What makes a better minibinder for a Fusobacteriaceae AAA family ATPase

The residue to look at first here is a phenylalanine in a loop of the target, right after an aspartate that ends a strand. Several side chains of the starting binder gather on it, while a lysine near the aspartate offers a positive charge. The target is an AAA family ATPase from Fusobacteriaceae, and the sequence may be just one domain of it. The binder is a 93-residue helical minibinder.

All structures and outcomes below are computed by a structure prediction model that scores the interface; none has been tested by experiment.

Target sequence: MKIIFIAGIHGVGKTTFCKKYELKNVYTASELIKNYKIIDGKLTKNIFENQDILIEAISQIKEEKIYLDGHLCLLDFSGKIKELPLELYKKLNILEIILLISTPFKIQERLNKRDKTIYNVELLKKFQEKEIERAKYIAQELNIKLTILEN
Starting binder: SNEVLKKMSDEDLIIILEIIMQDAGAGVDPEGAEFLRKVANAPSDPRVRELKLKLVSFASQGYTAFESFQKAKKEMGFPEEMDTDEVIKKAKQ

Structure prediction before any mutation:
């Protein structure tokens, strides 16, 4: 399985991007986690040690190439920016990272509309800066093509 | 409950929960998000871990953060009206 990883903070317009370019075989990390089922109750030792529920869910997909809509950083429940571990991406067979960015103001507007609340624009700016830094780091460490697109 | 979840670390459970809730829109349920923040920052303890497991299980079924917390309280035998700080305190007992 080969993965094109679509990165960018929430509110950057990843869903709009996927629809605009009519991408097929697009999966989101949360959907894969929520729909994961254990087949025959058998698990490998590795699935227990490495946050592997997402990786195991991806392994059950029959397509040769997918688009994975995911995150490189999360905004944790305390409002702190959390980096997801490099080991997660190392286990994925990522062919390319497509990082979407937008102005923090545009991101704020989308999130305020979606969530019916007001997000702090300086936090969103910092969050996107961390996502960009993380994308460059992961791409360099894993020798993956990185494309940054304004959305 | 999922046997895979029972084998995962506390940090991994919180990461999964953050992924699920962030994609669902944390601002849609700000009261529930506060509950999750307190649980995520609670000290390690087997009963607090049980609470985390139940939260992930309910969130995976599509319940909001608030709904997931209320359902987890009920299954663990806590009163519906008990506040988050007291639930965490009593979970460690």

The phenylalanine is Phe77, the aspartate Asp76 and the lysine Lys82. In the starting binder, helix 2 does most of the work: Ile16 and Ile19 pack on target hydrophobics, Glu18 pairs with Lys82, and Gln22 and Asp23 form hydrogen bonds. Each variant below is compared with the best design so far, "the template".

1. In comparison to the template, the binder carrying N2A, K7R, M8L and A40P shows a predicted loss of affinity for the target. In the template, Lys7 in helix 1 packs on the target's Phe48, and Met8, in the loop that follows, packs on Gln51. Asn2 grazes the target's Tyr36 and Ile38, and helix 3's Ala40 grazes Phe77. The variant's own contacts aren't modelled reliably enough to read. Proline fits poorly inside a helix, so A40P may be part of the problem, but four edits came together. The template stays.

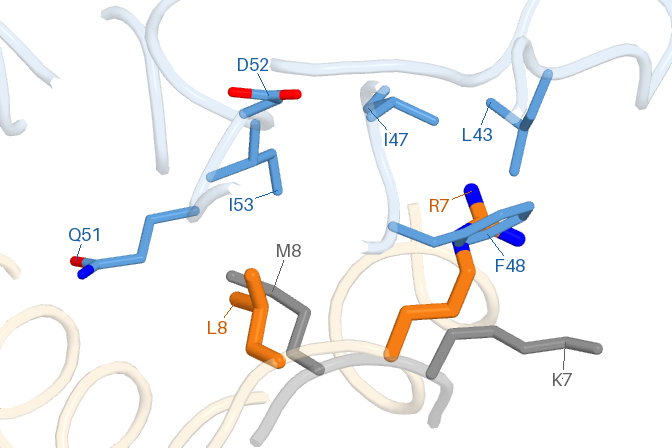
Close-up of K7R and M8L laid onto the earlier design's pose, with the old side chains gray, the new ones orange and target residues including Phe48 and Gln51 blue. Dashes in these pictures mark polar contacts in a single prediction; the description keeps to bonds found in a majority of the models.

2. One would expect the E18M, P79S variant, compared with the template, to bind the target more weakly. Glu18, in helix 2, packs on the target's Asp76 and Phe77 and makes a salt bridge with Lys82, although Asp76 puts a like charge close by. Pro79 is in a loop with no steady target contact. Methionine can still pack but carries no charge for Lys82, which probably matters, though the variant's pose is too uncertain to confirm it. The template stays.

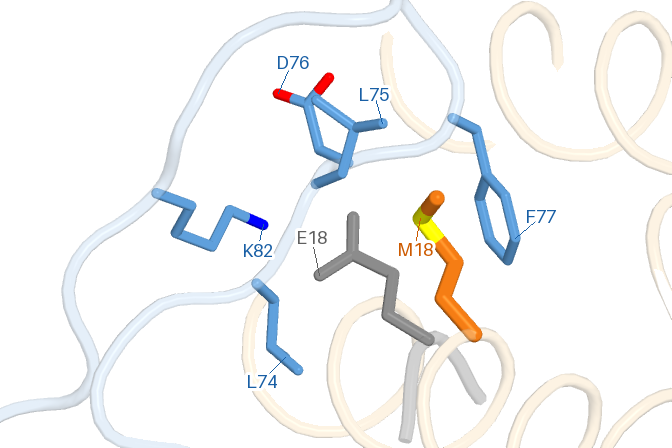
Close-up of E18M laid onto the earlier design's pose, with the target's Asp76, Phe77 and Lys82.

3. Binding-wise, the V4I, D12S variant is predicted to be unchanged. Val4, in helix 1, packs on the target's Leu43, and Asp12, at the start of helix 2, only brushes Gln51. Valine to isoleucine keeps the same greasy character, and Asp12 has little contact to lose, which would fit a neutral result. The new contacts can't be read with confidence. With no gain, the template stays.

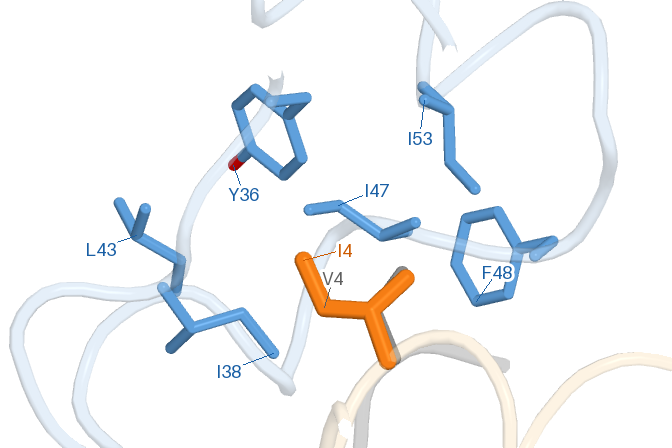
Close-up of V4I, with target residues including Tyr36, Leu43 and Ile53.

4. The predicted affinity of the V28L, K52R variant for the target decreased. Val28 sits in the loop after helix 2 and just grazes the target's Asp115; Lys52, in helix 4, has no steady target contact. Both swaps are conservative, and the model gives no trustworthy new contacts, so nothing here really explains the drop. The template stays.

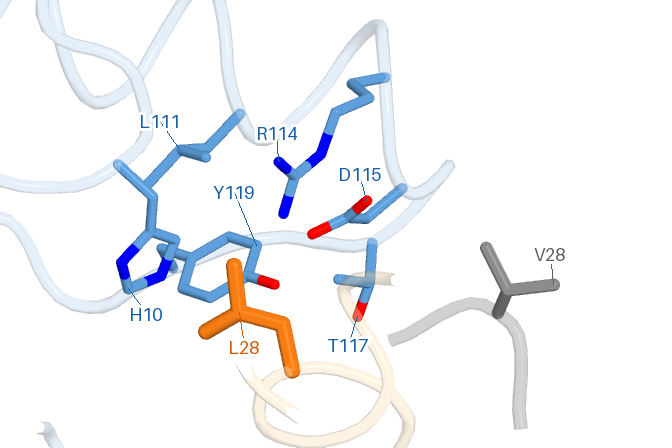
Close-up of V28L laid onto the earlier design's pose, with target residues including Arg114, Asp115 and Tyr119.

5. log: mut=Q22G+A59K vs ref=the template -> predicted worse. Gln22, in helix 2, packs on the target's His10, and its side chain hydrogen-bonds both to His10 and to the backbone of Leu75. Ala59, in helix 4, lightly touches the target's Lys34. Glycine has no side chain to make those bonds, and A59K brings a positive charge near Lys34; either could contribute. The variant's pose is unclear, and the template stays.

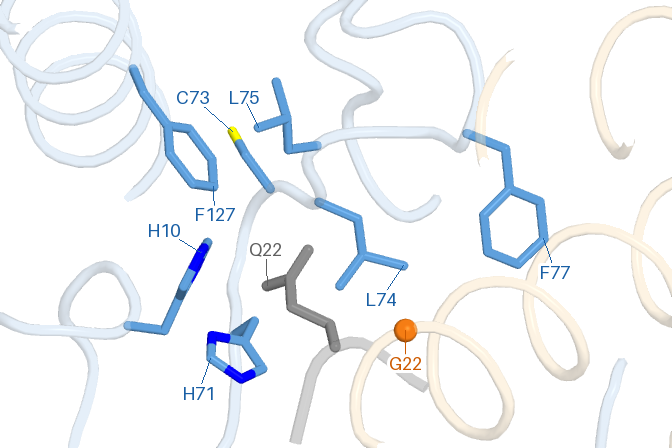
Close-up of Q22G laid onto the earlier design's pose, with target residues including His10 and Leu75.

6. [M8K, E11S, E18R, A26E] binding outlook: likely negative. Met8 packs on the target's Gln51, and Glu18 has its salt bridge with Lys82 plus packing on Asp76 and Phe77. Glu11 and Ala26 have no steady target contact. E18R swaps a negative charge for a positive one beside Lys82, a plausible cause of repulsion, but it's one edit of four and the new contacts aren't resolved. The template stays.

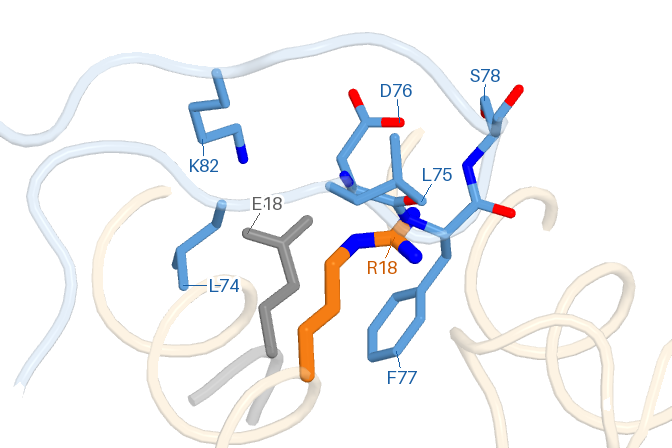
Close-up of E18R laid onto the earlier design's pose, with target residues including Asp76, Phe77 and Lys82.

7. In comparison to the template, the binder carrying D12S, F66M, E75D and E81D shows no predicted change in affinity for the target. Asp12 only brushes the target's Gln51. Phe66 and Glu75, in helix 5, and Glu81, in a loop, have no steady target contact at all. Edits this far from the action would be expected to do little, though the variant's contacts can't be read directly. The template stays.

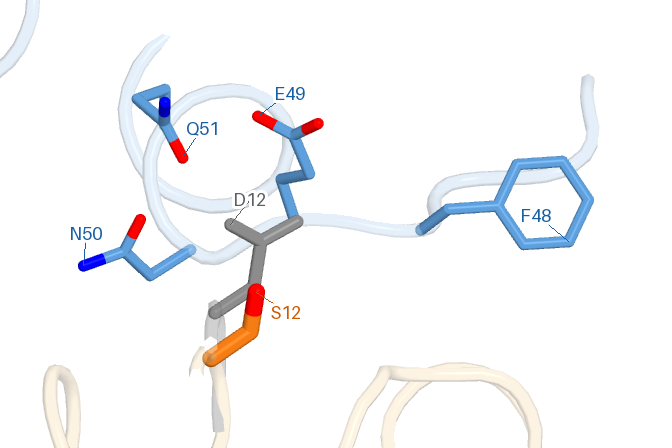
Close-up of D12S, with the target's Phe48, Glu49, Asn50 and Gln51.

8. One would expect the K7N, I15Y, E18L, P79S variant, compared with the template, to bind the target more weakly. Lys7 packs on the target's Phe48, Ile15 in helix 2 grazes Leu74, Lys82 and Leu84, and Glu18 holds Lys82. Pro79 has no steady target contact. Leucine can't replace Glu18's charge, which likely hurts, but the other edits may share the blame. No new contact is placed with confidence, and the template stays.

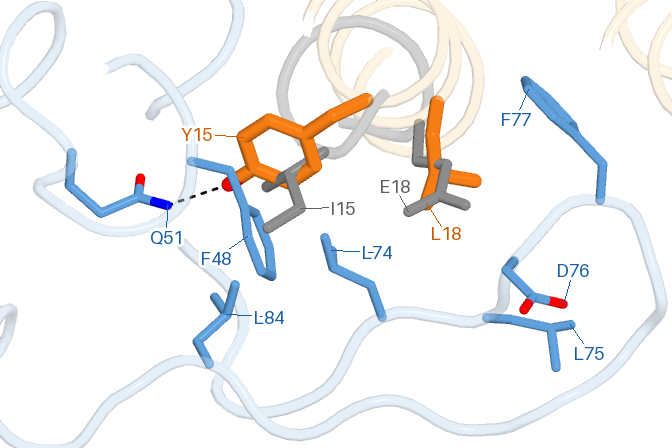
Close-up of I15Y and E18L, with target residues including Leu74, Asp76, Phe77 and Leu84.

9. Binding-wise, the D23H, V28F variant is predicted to be impaired. Asp23, in helix 2, packs on the target's Ser30 and hydrogen-bonds to its side chain, to its backbone and to His71. Val28 only grazes Asp115. Histidine is bulkier and lacks aspartate's negative charge, so it may not fit the same bonding pattern. The two edits aren't separated and the new pose is uncertain. The template stays.

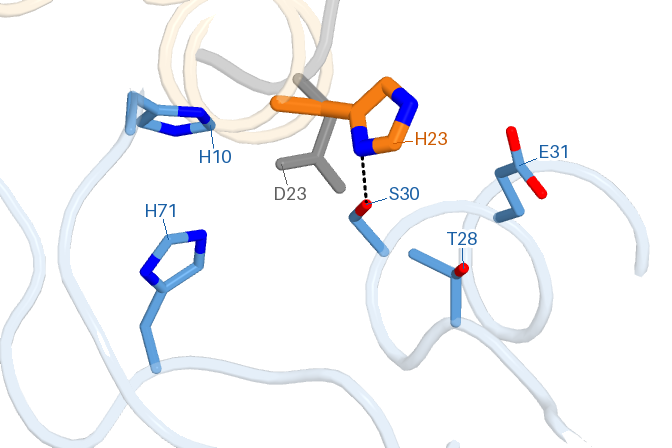
Close-up of D23H, with target residues including His10, Ser30 and His71.

10. The predicted affinity of the I15D, I20L, G27R, S60Y variant for the target decreased. Ile20, in helix 2, packs on the target's Ile33 and Lys34. The other three make only light contact: Ile15 with Leu74, Lys82 and Leu84, loop residue Gly27 with Asp115, Thr117 and Tyr119, and helix 4's Ser60 with Lys34. G27R and S60Y put large side chains where small ones sat, so crowding is possible, but the contacts don't settle it. The template stays.

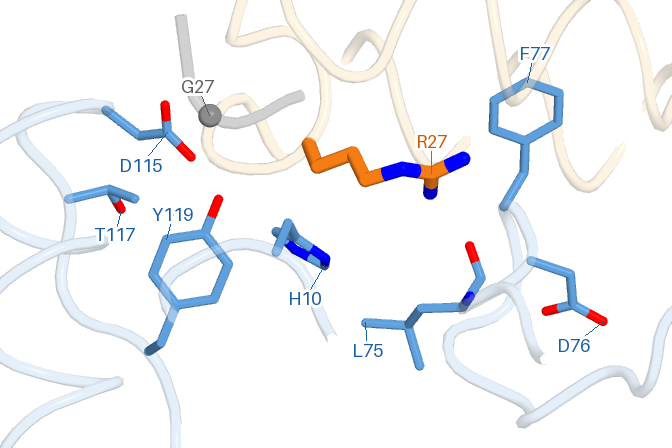
Close-up of G27R laid onto the earlier design's pose, with target residues including Asp115, Thr117 and Tyr119.

11. log: mut=V4W+D12S+G32T+F66E vs ref=the template -> predicted better. Val4 packs on the target's Leu43; Trp4 packs on Tyr36 and Ile53 instead. Ser12 trades a light touch on Gln51 for a hydrogen bond to Glu49. Thr32, in helix 3, and Glu66, in helix 5, have no steady target contact, before or after. Met8 gains packing on Ile47, Phe48 and Glu49, while Ile16 loses Ile53 and Ile20 loses Ile33. Tryptophan's large aromatic surface likely helps, though the four edits aren't separated. This variant becomes the new template.

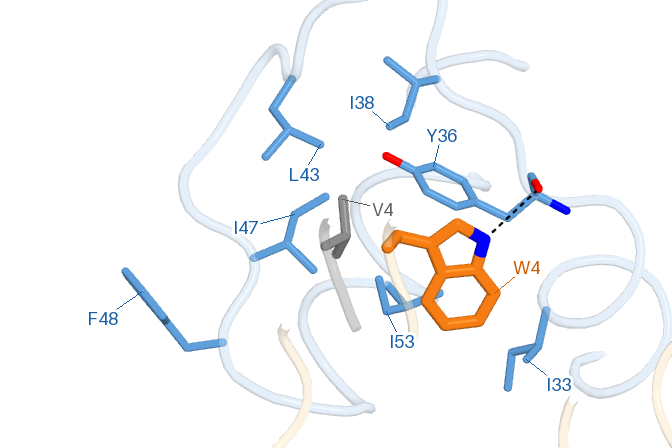
Close-up of V4W, with target residues including Tyr36, Leu43 and Ile53.

12. [I15E, P43M] binding outlook: likely positive, and by a large margin. In the new template Ile15 packs on the target's Asn50; Glu15 just grazes Leu74 and Leu84. Position 43, in a loop, has no steady target contact either way. The whole pose shifts: Met8 packs on Gln51, Ser9 hydrogen-bonds to Gln51 and Ile16 packs on Ile33, while Met8 leaves Phe48 and Glu49 and Ile14 leaves Phe77. The gain seems to go with the shift, but the contacts don't say which edit drives it. This variant is carried forward as the template.

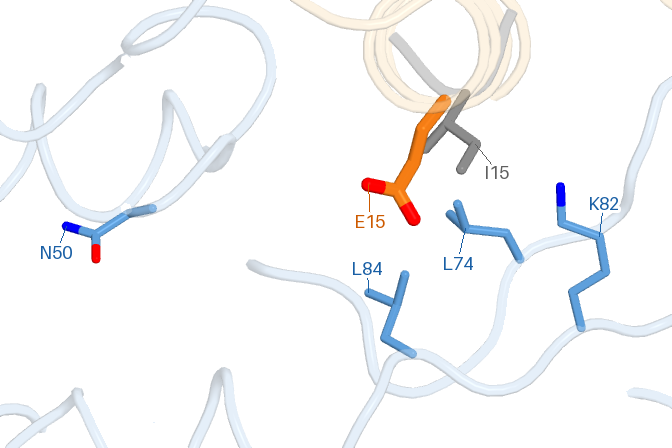
Close-up of I15E, with the target's Asn50, Leu74, Lys82 and Leu84.

13. In comparison to the template, the binder carrying F35K and D83Q shows a large predicted loss of affinity for the target. Phe35, in helix 3, packs on the target's Ile33 and Lys34, and loop residue Asp83 grazes Ser78. Lysine gives up the aromatic surface and brings a positive charge towards Lys34, a likely penalty. The new contacts aren't resolved, and D83Q can't be ruled out. The template stays.

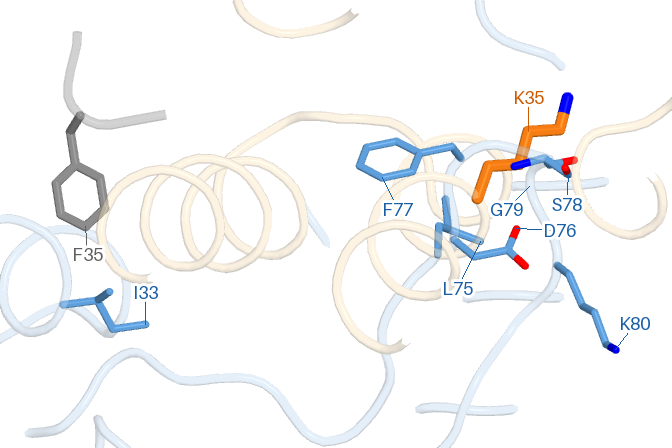
Close-up of F35K laid onto the earlier design's pose, with target residues including Ile33, Asp76 and Phe77.

14. One would expect the E18L, A26D, T32A, A65F variant, compared with the template, to bind the target far more weakly. Glu18 still makes its salt bridge with Lys82 and packs on Asp76 and Phe77. Ala26 packs on Asp115 and hydrogen-bonds to it through its backbone, Thr32 hydrogen-bonds to Lys34, and helix 5's Ala65 packs on Phe77. Charge alone could account for much of this, since E18L drops the partner for Lys82 and A26D sets a negative charge by Asp115. Nothing isolates either, and the pose is unclear. The template stays.

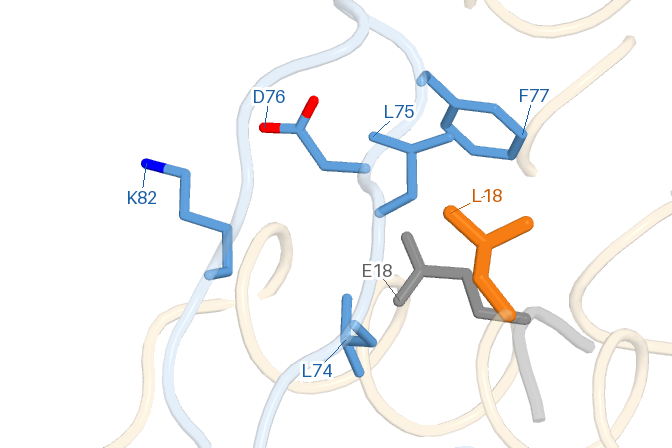
Close-up of E18L, with the target's Leu74, Leu75, Asp76, Phe77 and Lys82.

15. Binding-wise, the W4R, I20Q, L55A, E66S variant is predicted to be severely impaired. Trp4 packs on the target's Tyr36, Ile38 and Ile53, Ile20 on Ser30 and Lys34, and helix 4's Leu55 on Phe77. Glu66 only touches Phe77 and Ser78. Three of the edits strip away hydrophobic surface, which would be expected to cost binding, though their shares can't be split. No new contact is reliable, and the template stays.

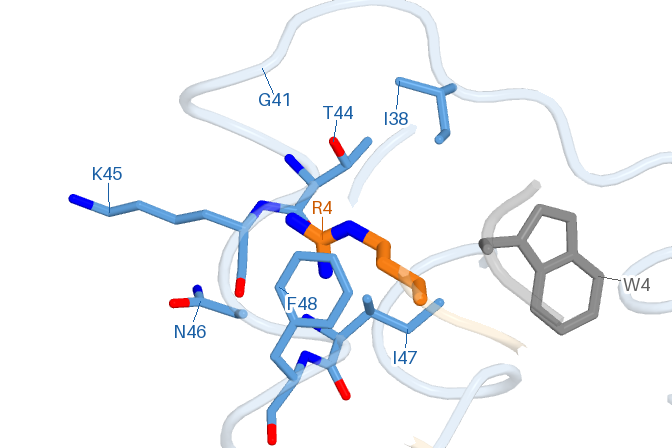
Close-up of W4R laid onto the earlier design's pose, with target residues including Ile38, Ile47 and Phe48.

16. The predicted affinity of the S1D, L17V, E18D, D23L variant for the target decreased sharply. Ser1 grazes the target's Lys37 and Ile38, Leu17 packs on Phe77, and Glu18 pairs with Lys82 while packing on Asp76 and Phe77. Asp23 packs on His10 and Ser30 and hydrogen-bonds to both and to His71. Leucine can't make those hydrogen bonds, and aspartate at 18 keeps the charge on a shorter side chain; either may matter. The variant's contacts stay unresolved. The template stays.

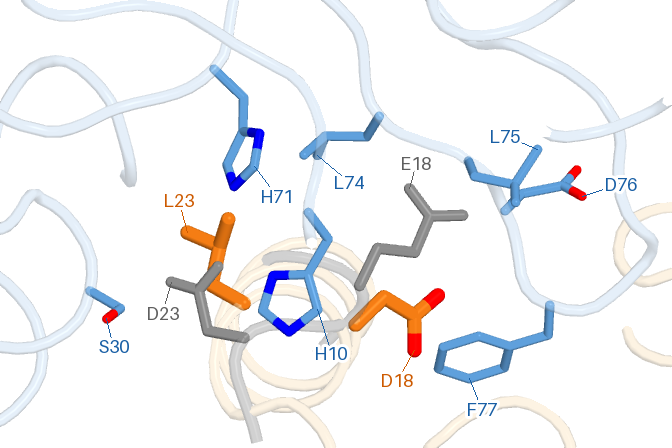
Close-up of E18D and D23L, with target residues including His10, Ser30, His71 and Asp76.

17. log: mut=W4I+A33I vs ref=the template -> predicted far worse. Trp4 packs on the target's Tyr36, Ile38 and Ile53, while Ala33, in helix 3, has no steady target contact. Isoleucine is still hydrophobic but smaller and not aromatic, so it probably covers less of that patch. A33I may also disturb the binder itself, and the pose can't arbitrate. The template stays.

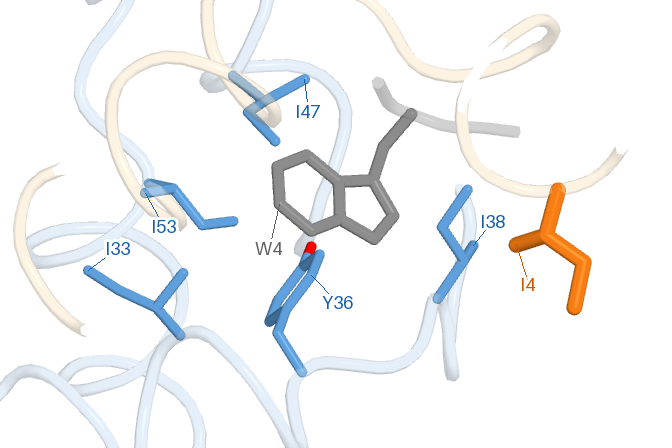
Close-up of W4I laid onto the earlier design's pose, with target residues including Tyr36, Ile38 and Ile53.

18. [I20V, T84I] binding outlook: likely negative, and strongly so. Ile20 packs on the target's Ser30 and Lys34. Thr84, in helix 6, packs on Asp76; its side chain hydrogen-bonds to Ser78 and to the backbone of Phe77 and Ser78, and its own backbone bonds to Ser78 too. Isoleucine's side chain can't hydrogen-bond, a likely loss, though I20V also trims a packing residue. The new contacts aren't clear. The template stays.

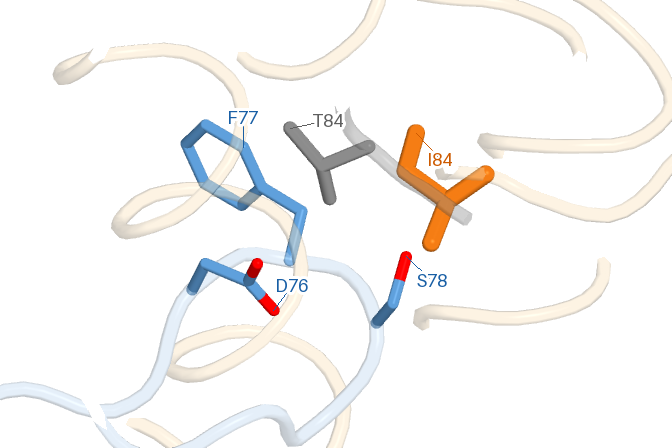
Close-up of T84I laid onto the earlier design's pose, with the target's Asp76, Phe77 and Ser78.

The best design overall is therefore the variant from paragraph 12, which carries V4W, D12S, I15E, G32T, P43M and F66E relative to the start. It is predicted to bind far better than the starting binder, with a confidently modelled interface.

Final binder: SNEWLKKMSDESLIEILEIIMQDAGAGVDPETAEFLRKVANAMSDPRVRELKLKLVSFASQGYTAEESFQKAKKEMGFPEEMDTDEVIKKAKQ

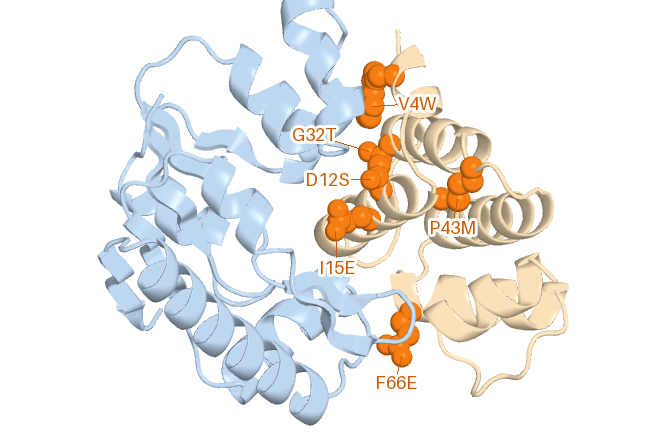
The whole final complex, target pale blue and binder pale orange, with the side chains that differ from the start as orange spheres.

So what does this target want from a binder? The predictions favor a helix 2 that mixes grease with well-placed polar groups. Ile16, Ile19 and Ile20 cover the target's Ile33 and its neighbors, and every variant that changes Ile20 scores worse, always alongside other edits. Position 18 wants a glutamate for Lys82: methionine, arginine, leucine and aspartate all appear only in losing variants, again never alone. Gln22 and Asp23 look worth keeping for their hydrogen bonds around His10, Ser30, His71 and Leu75.

Position 4 favors a large aromatic. Tryptophan arrives with a gain, and variants replacing it with arginine or isoleucine fall far behind, though none tests it alone. Around Phe77, the predictions favor hydrophobic side chains such as Leu17, Leu55 and Phe69, with Thr84 hydrogen-bonding next door. Phe35 does a similar packing job on Ile33 and Lys34.

Position 12 tolerates serine. Position 15 is less clear: glutamate comes with the largest gain, yet aspartate and tyrosine sit in losing variants with several other edits.

What to avoid, on these predictions: positive charge near Lys34 or Lys82, extra negative charge beside Asp115, and trading a hydrogen-bonding side chain for a purely greasy one. Testing the edits singly would be the best way to sharpen all of this.